User: The target is a type II toxin-antitoxin system RelE/ParE family toxin from Pseudomonadota.

Target sequence: MSYELVFDPRALKEWRKLGETIKVQLKKKLFEVLKNPKIEANRLREFPNCYKIKLRTSGYRLIYQVQDEKVTVFVIAIGQRDSEKVYKNTQKRIGTY

Starting nanobody, numbered sequentially: EVQLVESGGGLVQPGGSLRLSCAASGFTISSYEMSWVRQAPGKGLEWIGRISKDGSTDYNPSLKSLVTISRDNSKNTLYLQMNSLRAEDTATYYCARSSEEGDQLRIIWGQGTTVTVSS

Folding the sequences together gives this model.
Amino acid sequence: MSYELVFDPRALKEWRKLGETIKVQLKKKLFEVLKNPKIEANRLREFPNCYKIKLRTSGYRLIYQVQDEKVTVFVIAIGQRDSEKVYKNTQKRIGTY
Amino acid sequence: EVQLVESGGGLVQPGGSLRLSCAASGFTISSYEMSWVRQAPGKGLEWIGRISKDGSTDYNPSLKSLVTISRDNSKNTLYLQMNSLRAEDTATYYCARSSEEGDQLRIIWGQGTTVTVSS
């Protein structure tokens, strides 16, 4: 059984602004987590059931929440790590769920 | 109704080659990004590659020399050519359609076809 991939509307806007090369790299990693998305090494301690995907060369991060009851990998925020913006957006968005 | 049906799996000897097919119905294959993904027994999903709407391809760097993705728009079918197969290529192989629909990215999966590489 694989998890369904769903985006927060605000994260989808961030996704649409990405260049095609970055989108391809993120899709690769997203497809790879869909069966077993709870990878402990990528867990974010600050947010319940949240995990990160990192693109090492470009510095992009994608934050997703695993929603077991919906069998969903829910993408919360996308951004570059050096501005803390992705972290702040994750905190803000999780509070509205 | 949208469906993806993979076929062409089976038993093959190491060093051999195999072409998998993914027949699409309910939509035009050239209007969407299509991907191949595999899952070895007891392992997670591994992305193989994709073909974009315009026909350009991108591959997992670890598999790039071994695989080729193509499509035949007249048959509405996606292909995965695999060469120099090894035991670690034993897996269930899935095709997938992805699209940006409204505020969501939707992925539709096929049923999978199983490839076993064994002597």
């Amino acid at each position: 059984m694989s998890y369904e991939l769903v985006f927060d509307p605000r994260a989808l806007k961030e996704w649409r602004k990405l260049g095609e090369t970055i989108k391809v790299q993120l899709k690769k990693k997203l497809f790879e987590v869909l069966k077993n998305p709870k990878i402990e090494a990528n867990r974010l301690r600050e947010f319940p059931n949240c995990y990160k995907i990192k693109l090492r060369t470009s510095g992009y991060r994608l934050i997703y929440q695993v929603q077991d009851e919906k069998v969903t990998v829910f993408v919360i925020a996308i951004g570059q790590r050096d501005s803390e913006k992705v972290y702040k957006n994750t905190q803000k968005r999780i509070g509205t769920y | 109704e949208v469906q993806l049906v993979e076929s062409g799996g089976g038993l093959v000897q190491p060093g051999g080659s195999l072409r998998l097919s993914c027949a699409a119905s309910g939509f035009t294959i050239s209007s969407y990004e299509m991907s191949w993904v595999r899952q070895a027994p007891g392992k997670g999903l591994e992305w193989i590659g994709r073909i974009s709407k315009d026909g350009s391809t991108d591959y997992n760097p670890s598999l790039k020399s071994l695989v080729t993705i193509s499509r035949d728009n007249s048959k509405n079918t996606l292909y995965l050519q695999m060469n120099s197969l090894r035991a670690e290529d034993t897996a269930t192989y899935y095709c997938a359609r992805s699209s940006e629909e409204g505020d969501q990215l939707r992925i539709i999966w096929g049923q999978g076809t199983t490839v076993t590489v064994s002597s």

Every structure here is computed, and every outcome comes from comparing predicted interfaces rather than from measurement.

What does E100R/D103P do in the binder's CDR3?

Model: This candidate is a poorer predicted binder. In the parent sequence, E100 forms a salt bridge with target R16 and a hydrogen bond with target W15, while D103 rests against target P9. The candidate cannot be placed reliably, but arginine could repel R16 and proline could constrain the loop.

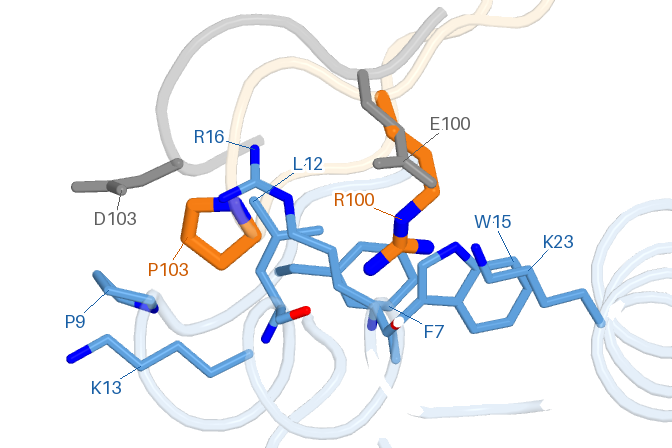
E100R/D103P overlaid on the parent's pose near target P9, W15 and R16, with old side chains gray, new ones orange and target residues blue. Only one of the repeated predictions is pictured each time, with dashes for its possible hydrogen bonds; the text counts only contacts that most of the models share.

User: What about D103G/L105F, in the same loop?

Model: The pair is predicted to be damaging. Binder D103 and L105 originally lie against target P9 and F7, respectively, and the new contacts are uncertain. Glycine may loosen the loop, or phenylalanine may be too bulky for the leucine's space.

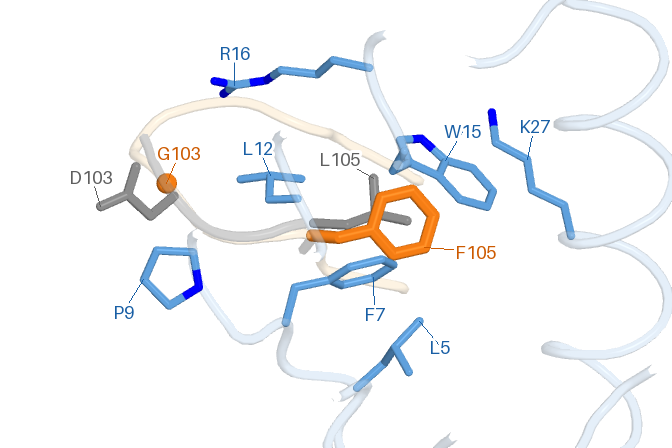
D103G/L105F near target L5, F7, P9 and W15.

User: How does R50G/I107L fare?

Model: It is disfavored by the calculation. Glycine removes the CDR2 side chain that pairs with target E20, while leucine reshapes the CDR3 side chain touching target L5 and F31. With no dependable pose, neither replacement can be singled out.

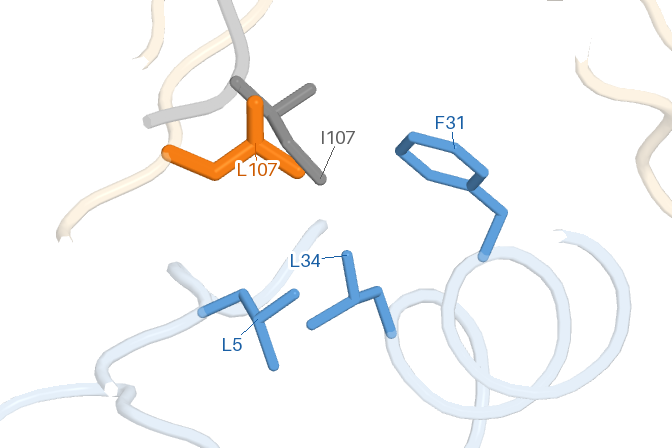
I107L beside target L5, F31 and L34.

User: And D58K/Q104I?

Model: This combination is computed to be unfavorable. Binder D58, in CDR2, only grazes target V24, and binder Q104 sits against target V6. Isoleucine might seem a natural neighbor for valine, but the candidate's placement is uncertain, and the old contacts do not explain the result.

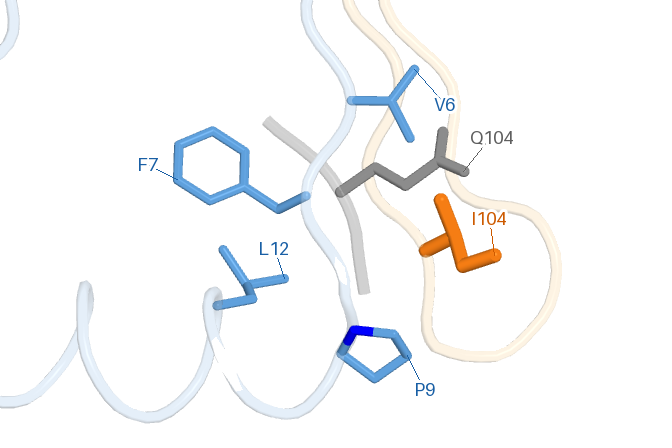
Q104I near target V6, F7 and P9.

User: What happens with S98T/I107G in CDR3?

Model: The modelled interface deteriorates. Binder S98 has no consistent partner, whereas I107 meets target L5 and F31. No reliable pose emerges, though losing that hydrophobic side chain is a plausible cost, and threonine may contribute too.

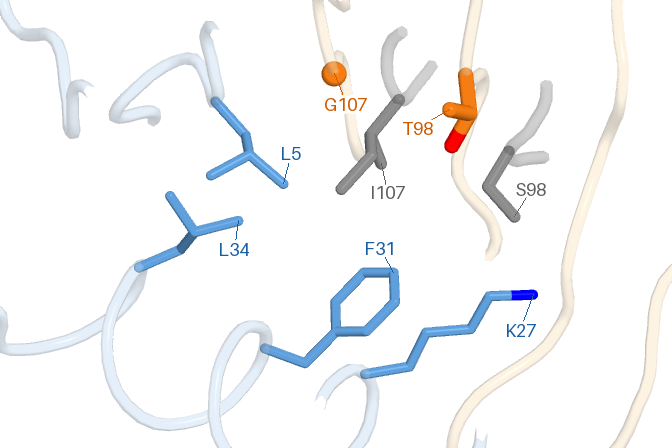
S98T/I107G with target L5, K27, F31 and L34.

User: How does R50K/R106S compare?

Model: It is a poorer predicted binder. The two arginines form salt bridges, R50 with target E20 and R106 with target E4. Lysine keeps the charge with less reach, and serine gives it up. Weaker charge pairing is a possible cause, although the new arrangement is unresolved.

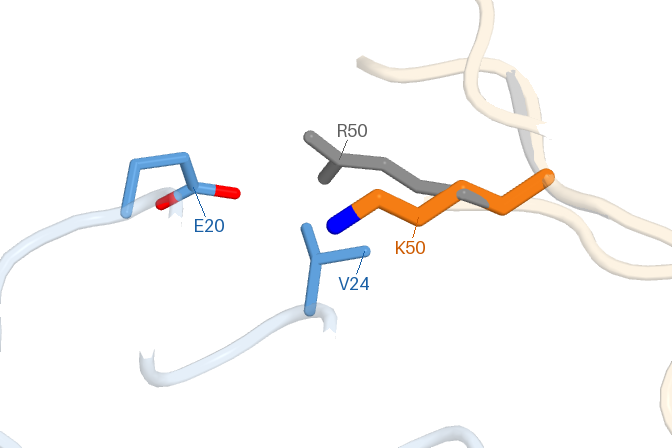
R50K overlaid on the parent's pose beside target E20 and V24.

User: What is the effect of D58L/L105M?

Model: These replacements are predicted to be damaging, so the starting design remains the parent sequence. Binder D58 brushes target V24, and L105 leans on target F7. Flexible methionine may fit there less snugly than branched leucine, but there is no trustworthy pose to confirm that.

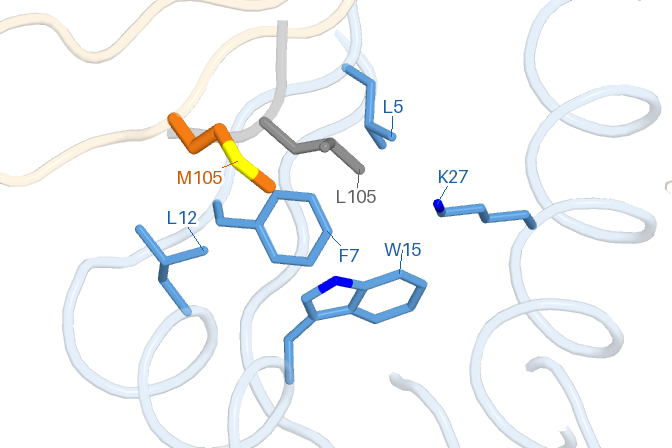
L105M among target L5, F7, L12 and W15.

User: What about R50H/D103N?

Model: The modelled interface improves, and this candidate becomes the parent sequence. Binder position 50 trades its salt bridge with target E20 for packing against target V24. Where D103 touches target P9, N103 instead pairs backbone to backbone with target F7 and adds a side-chain hydrogen bond to the F7 backbone. Framework W109 also gains contact with target F31.

The asparagine amide can donate a hydrogen bond, which charged aspartate cannot, so it may help fasten CDR3 to the target strand. Its effect is not separated from that of R50H, however.

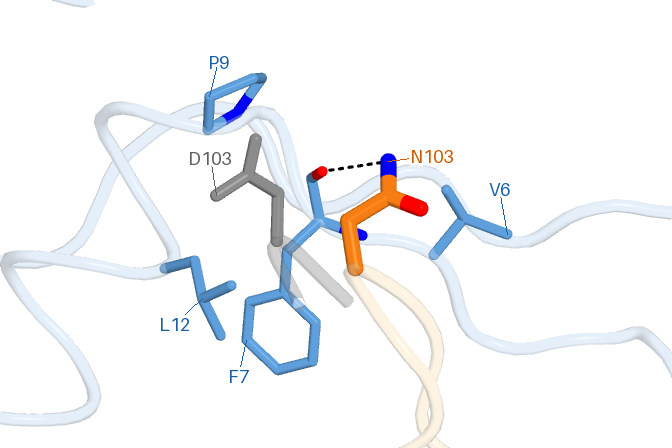
D103N beside target V6, F7 and P9.

User: How does D54S/I107L fare?

Model: It is predicted to be advantageous, and both replacements join the parent sequence. Position 54 in CDR2 has no stable target contact before or after. Binder I107 touches only target F31 in this background, whereas L107 reaches target L5, K27, L30 and F31.

The nanobody also shifts. Framework V37 and L45 meet target V24, and the L45 backbone hydrogen bonds to target Q25. Binder E33 loses its salt bridge with target K27, and binder W47 leaves target K28 and F31. Leucine's shape may suit this arrangement, but its poorer result alongside R50G suggests that context matters.

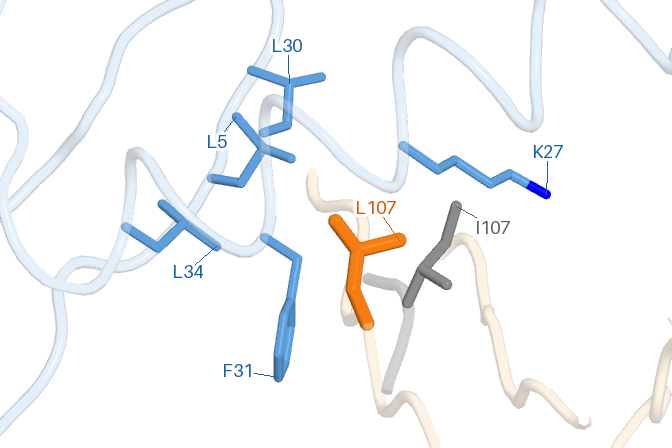
I107L among target L5, K27, L30 and F31, with the old binder overlaid on the new pose.

User: What does H50R/S56T do in CDR2?

Model: It is strongly disfavored by the calculation. Binder H50 has no regular partner in the current parent, and position 56 has none with either residue. R50 regains the salt bridge with target E20, but the pose moves: binder E33 pairs with target K27 again, while V37 and L45 lose their hold on target V24 and Q25. Those framework contacts may matter more than the recovered salt bridges.

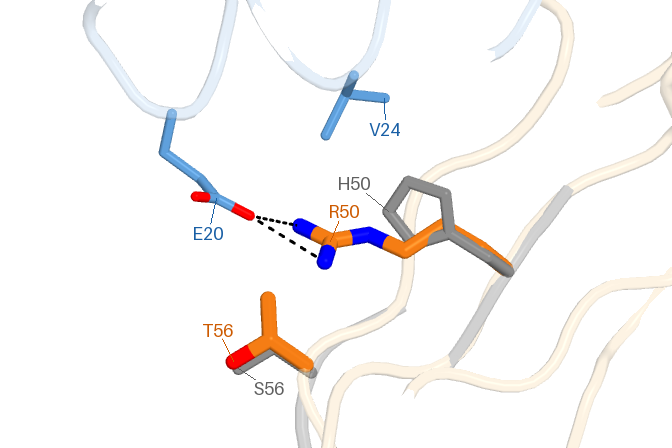
H50R/S56T near target E20 and V24, with the old binder overlaid on the new pose.

User: And N103M/R106A?

Model: This is a much poorer predicted binder. In the parent sequence, N103 pairs with the backbone of target F7, and R106 forms a salt bridge with target E4. The candidate has no dependable placement. Removing both an amide and a positive charge plausibly weakens CDR3's attachment along the strand.

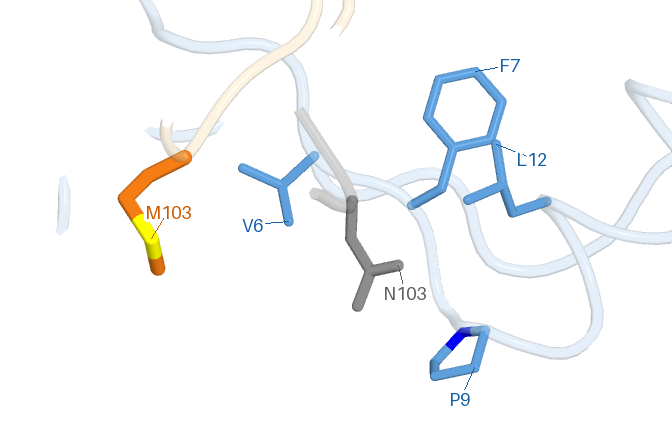
N103M overlaid on the parent's pose near target V6, F7 and P9.

User: What happens with H50R/Q104V?

Model: The pair is computed to be favorable and is carried into the parent sequence. Binder R50 forms a salt bridge with target E20 where histidine has no lasting contact. Position 104 exchanges a hydrogen bond to target E4 for packing against the same residue.

Valine favors an extended backbone, which may help CDR3 lie along the target strand. Unlike in H50R/S56T, arginine returns without any loss of framework contacts, so its value appears to depend on the accompanying replacement.

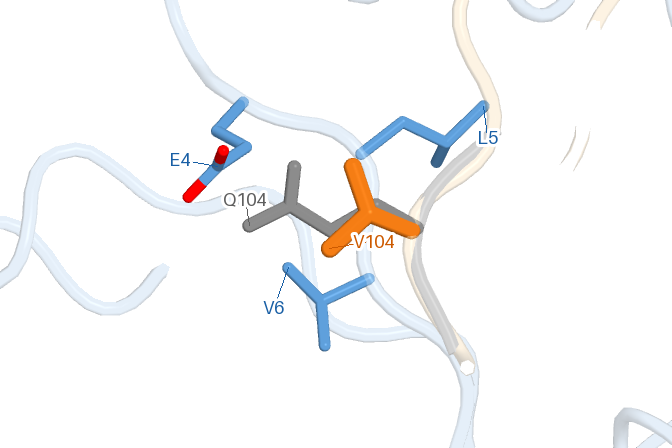
Q104V beside target E4, L5 and V6.

User: How does V104Y/R106K compare?

Model: The modelled interface deteriorates sharply. Binder K106 keeps the salt bridge with target E4, but Y104 lies against target V6 instead of E4. The nanobody moves, losing its V37 and L45 contacts with target V24 and Q25, and L45 meets target K35. Binder E33 pairs with target K27 but also approaches the like-charged target E20. The bulky tyrosine may drive this shift, though lysine could share responsibility.

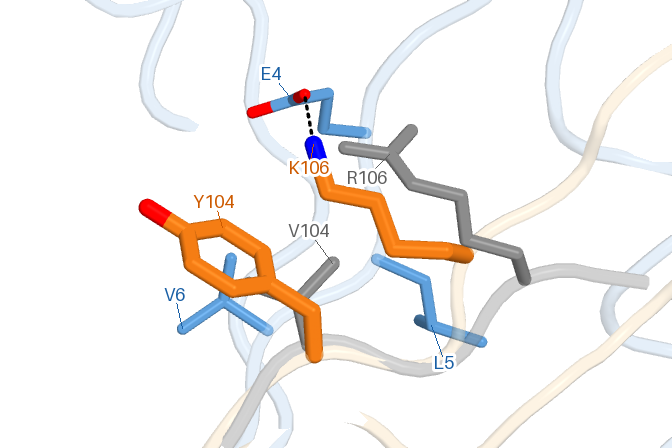
V104Y/R106K with target E4, L5 and V6.

User: What about N103A/V104I?

Model: It is predicted to be severely damaging. Binder I104 still touches target E4, and A103 retains the backbone pairing with target F7. The contact that disappears is the asparagine side chain's hydrogen bond to the F7 backbone. This suggests that the bond matters, although isoleucine's extra bulk could also be costly.

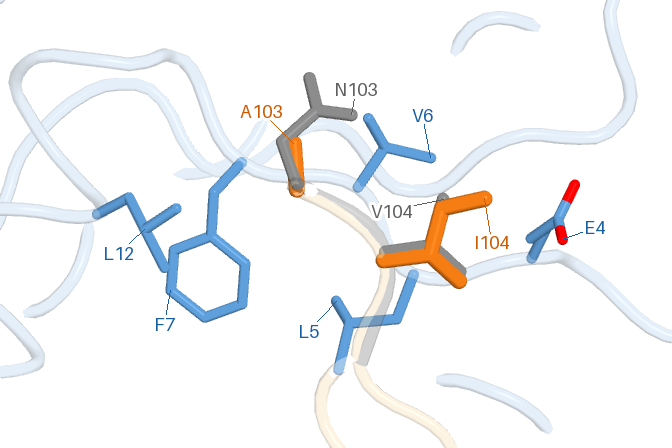
N103A/V104I along target E4, L5, V6 and F7.

User: What is the effect of S98L/N103G?

Model: The calculation strongly disfavors it. Binder S98 now touches and hydrogen bonds to target K27, while N103 grips the backbone of target F7. Leucine lacks the hydroxyl and glycine lacks the side-chain amide, so both polar attachments probably suffer, though the candidate's pose is too uncertain to tell.

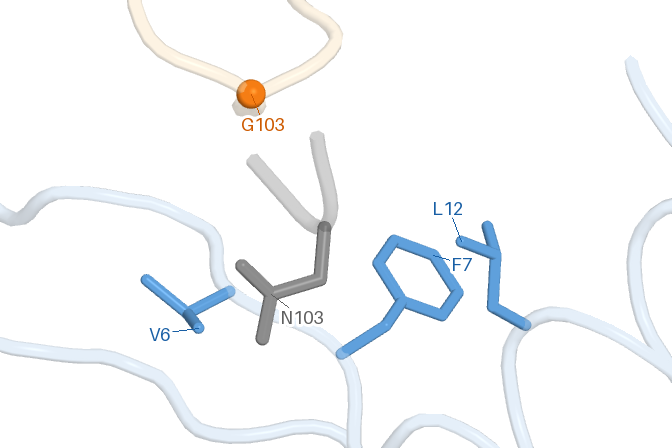
N103G overlaid on the parent's pose near target V6, F7 and L12.

User: And S98Q/N103L, at the same positions?

Model: This candidate is computed to be highly unfavorable. Binder Q98 only skims target K27, without serine's hydrogen bond. L103 rests on target P9 and gives up the bonds to target F7, while binder L107 loses target L30. Leucine is close to asparagine in size, so filling the space at 103 seems insufficient, although the longer residue at 98 may also interfere.

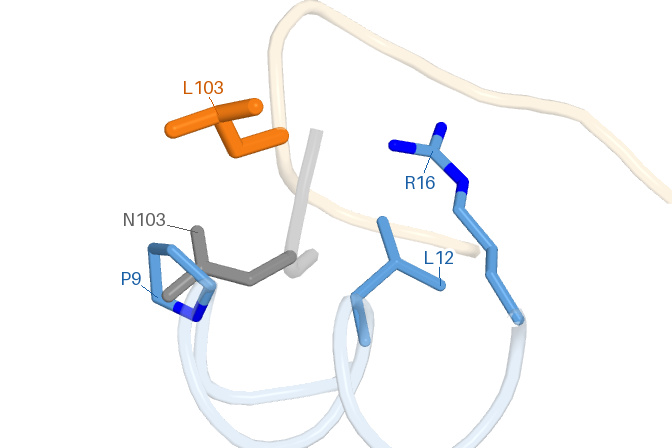
N103L near target P9, L12 and R16, with the old binder overlaid on the new pose.

User: How does E100M/L105R fare?

Model: It is a far poorer predicted binder. In the parent sequence, E100 forms a salt bridge with target R16, and L105 pairs with the backbone of target L5 while nestling among target L5, F7 and W15. The new contacts cannot be assigned reliably. Methionine removes a complementary charge and arginine brings a charge to a hydrophobic patch, and either could account for the decline.

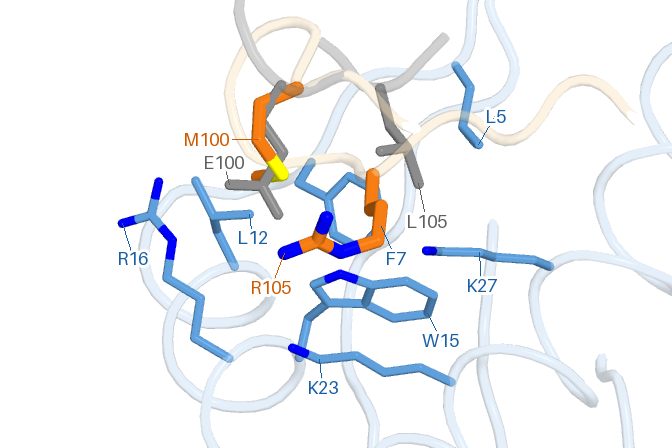
E100M/L105R overlaid on the parent's pose near target L5, F7, W15 and R16.

User: Which design ranks highest overall?

Model: The parent sequence obtained with H50R/Q104V does. It is a far better predicted binder than the start, with a confidently modelled interface. Because position 50 returns to arginine, its net replacements are D54S/D103N/Q104V/I107L.

Final sequence: EVQLVESGGGLVQPGGSLRLSCAASGFTISSYEMSWVRQAPGKGLEWIGRISKSGSTDYNPSLKSLVTISRDNSKNTLYLQMNSLRAEDTATYYCARSSEEGNVLRLIWGQGTTVTVSS

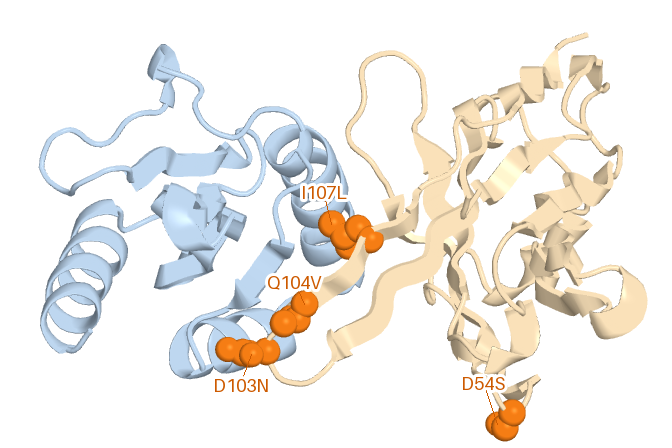
The final complex, with the target pale blue, the binder pale orange and the side chains that differ from the start as orange spheres.

User: What does this target want from a binder?

Model: The predictions favor a CDR3 that pairs with the target strand at L5 and F7. In that loop, they favor asparagine at 103 to hydrogen bond to the target backbone, compact valine at 104, and leucines at 105 and 107 to cover the hydrophobic surface formed by target L5, F7, W15, L30 and F31.

Polar contacts surround this core: binder E100 with target R16, binder R106 with target E4, and the small hydroxyl-bearing S98 with target K27. Binder R50 complements target E20, though that salt bridge alone does not ensure a better prediction. Hydrophobic framework residues V37, L45, W47 and W109 cover the target helix from E20 to F31.

The calculations disfavor candidates that remove the amide at 103, strip the side chain from 107, put charge at 105, discard the charges at 100 or 106, or pull V37 and L45 away from target V24 and Q25. Since the replacements all come in pairs, these single-position preferences remain inferences.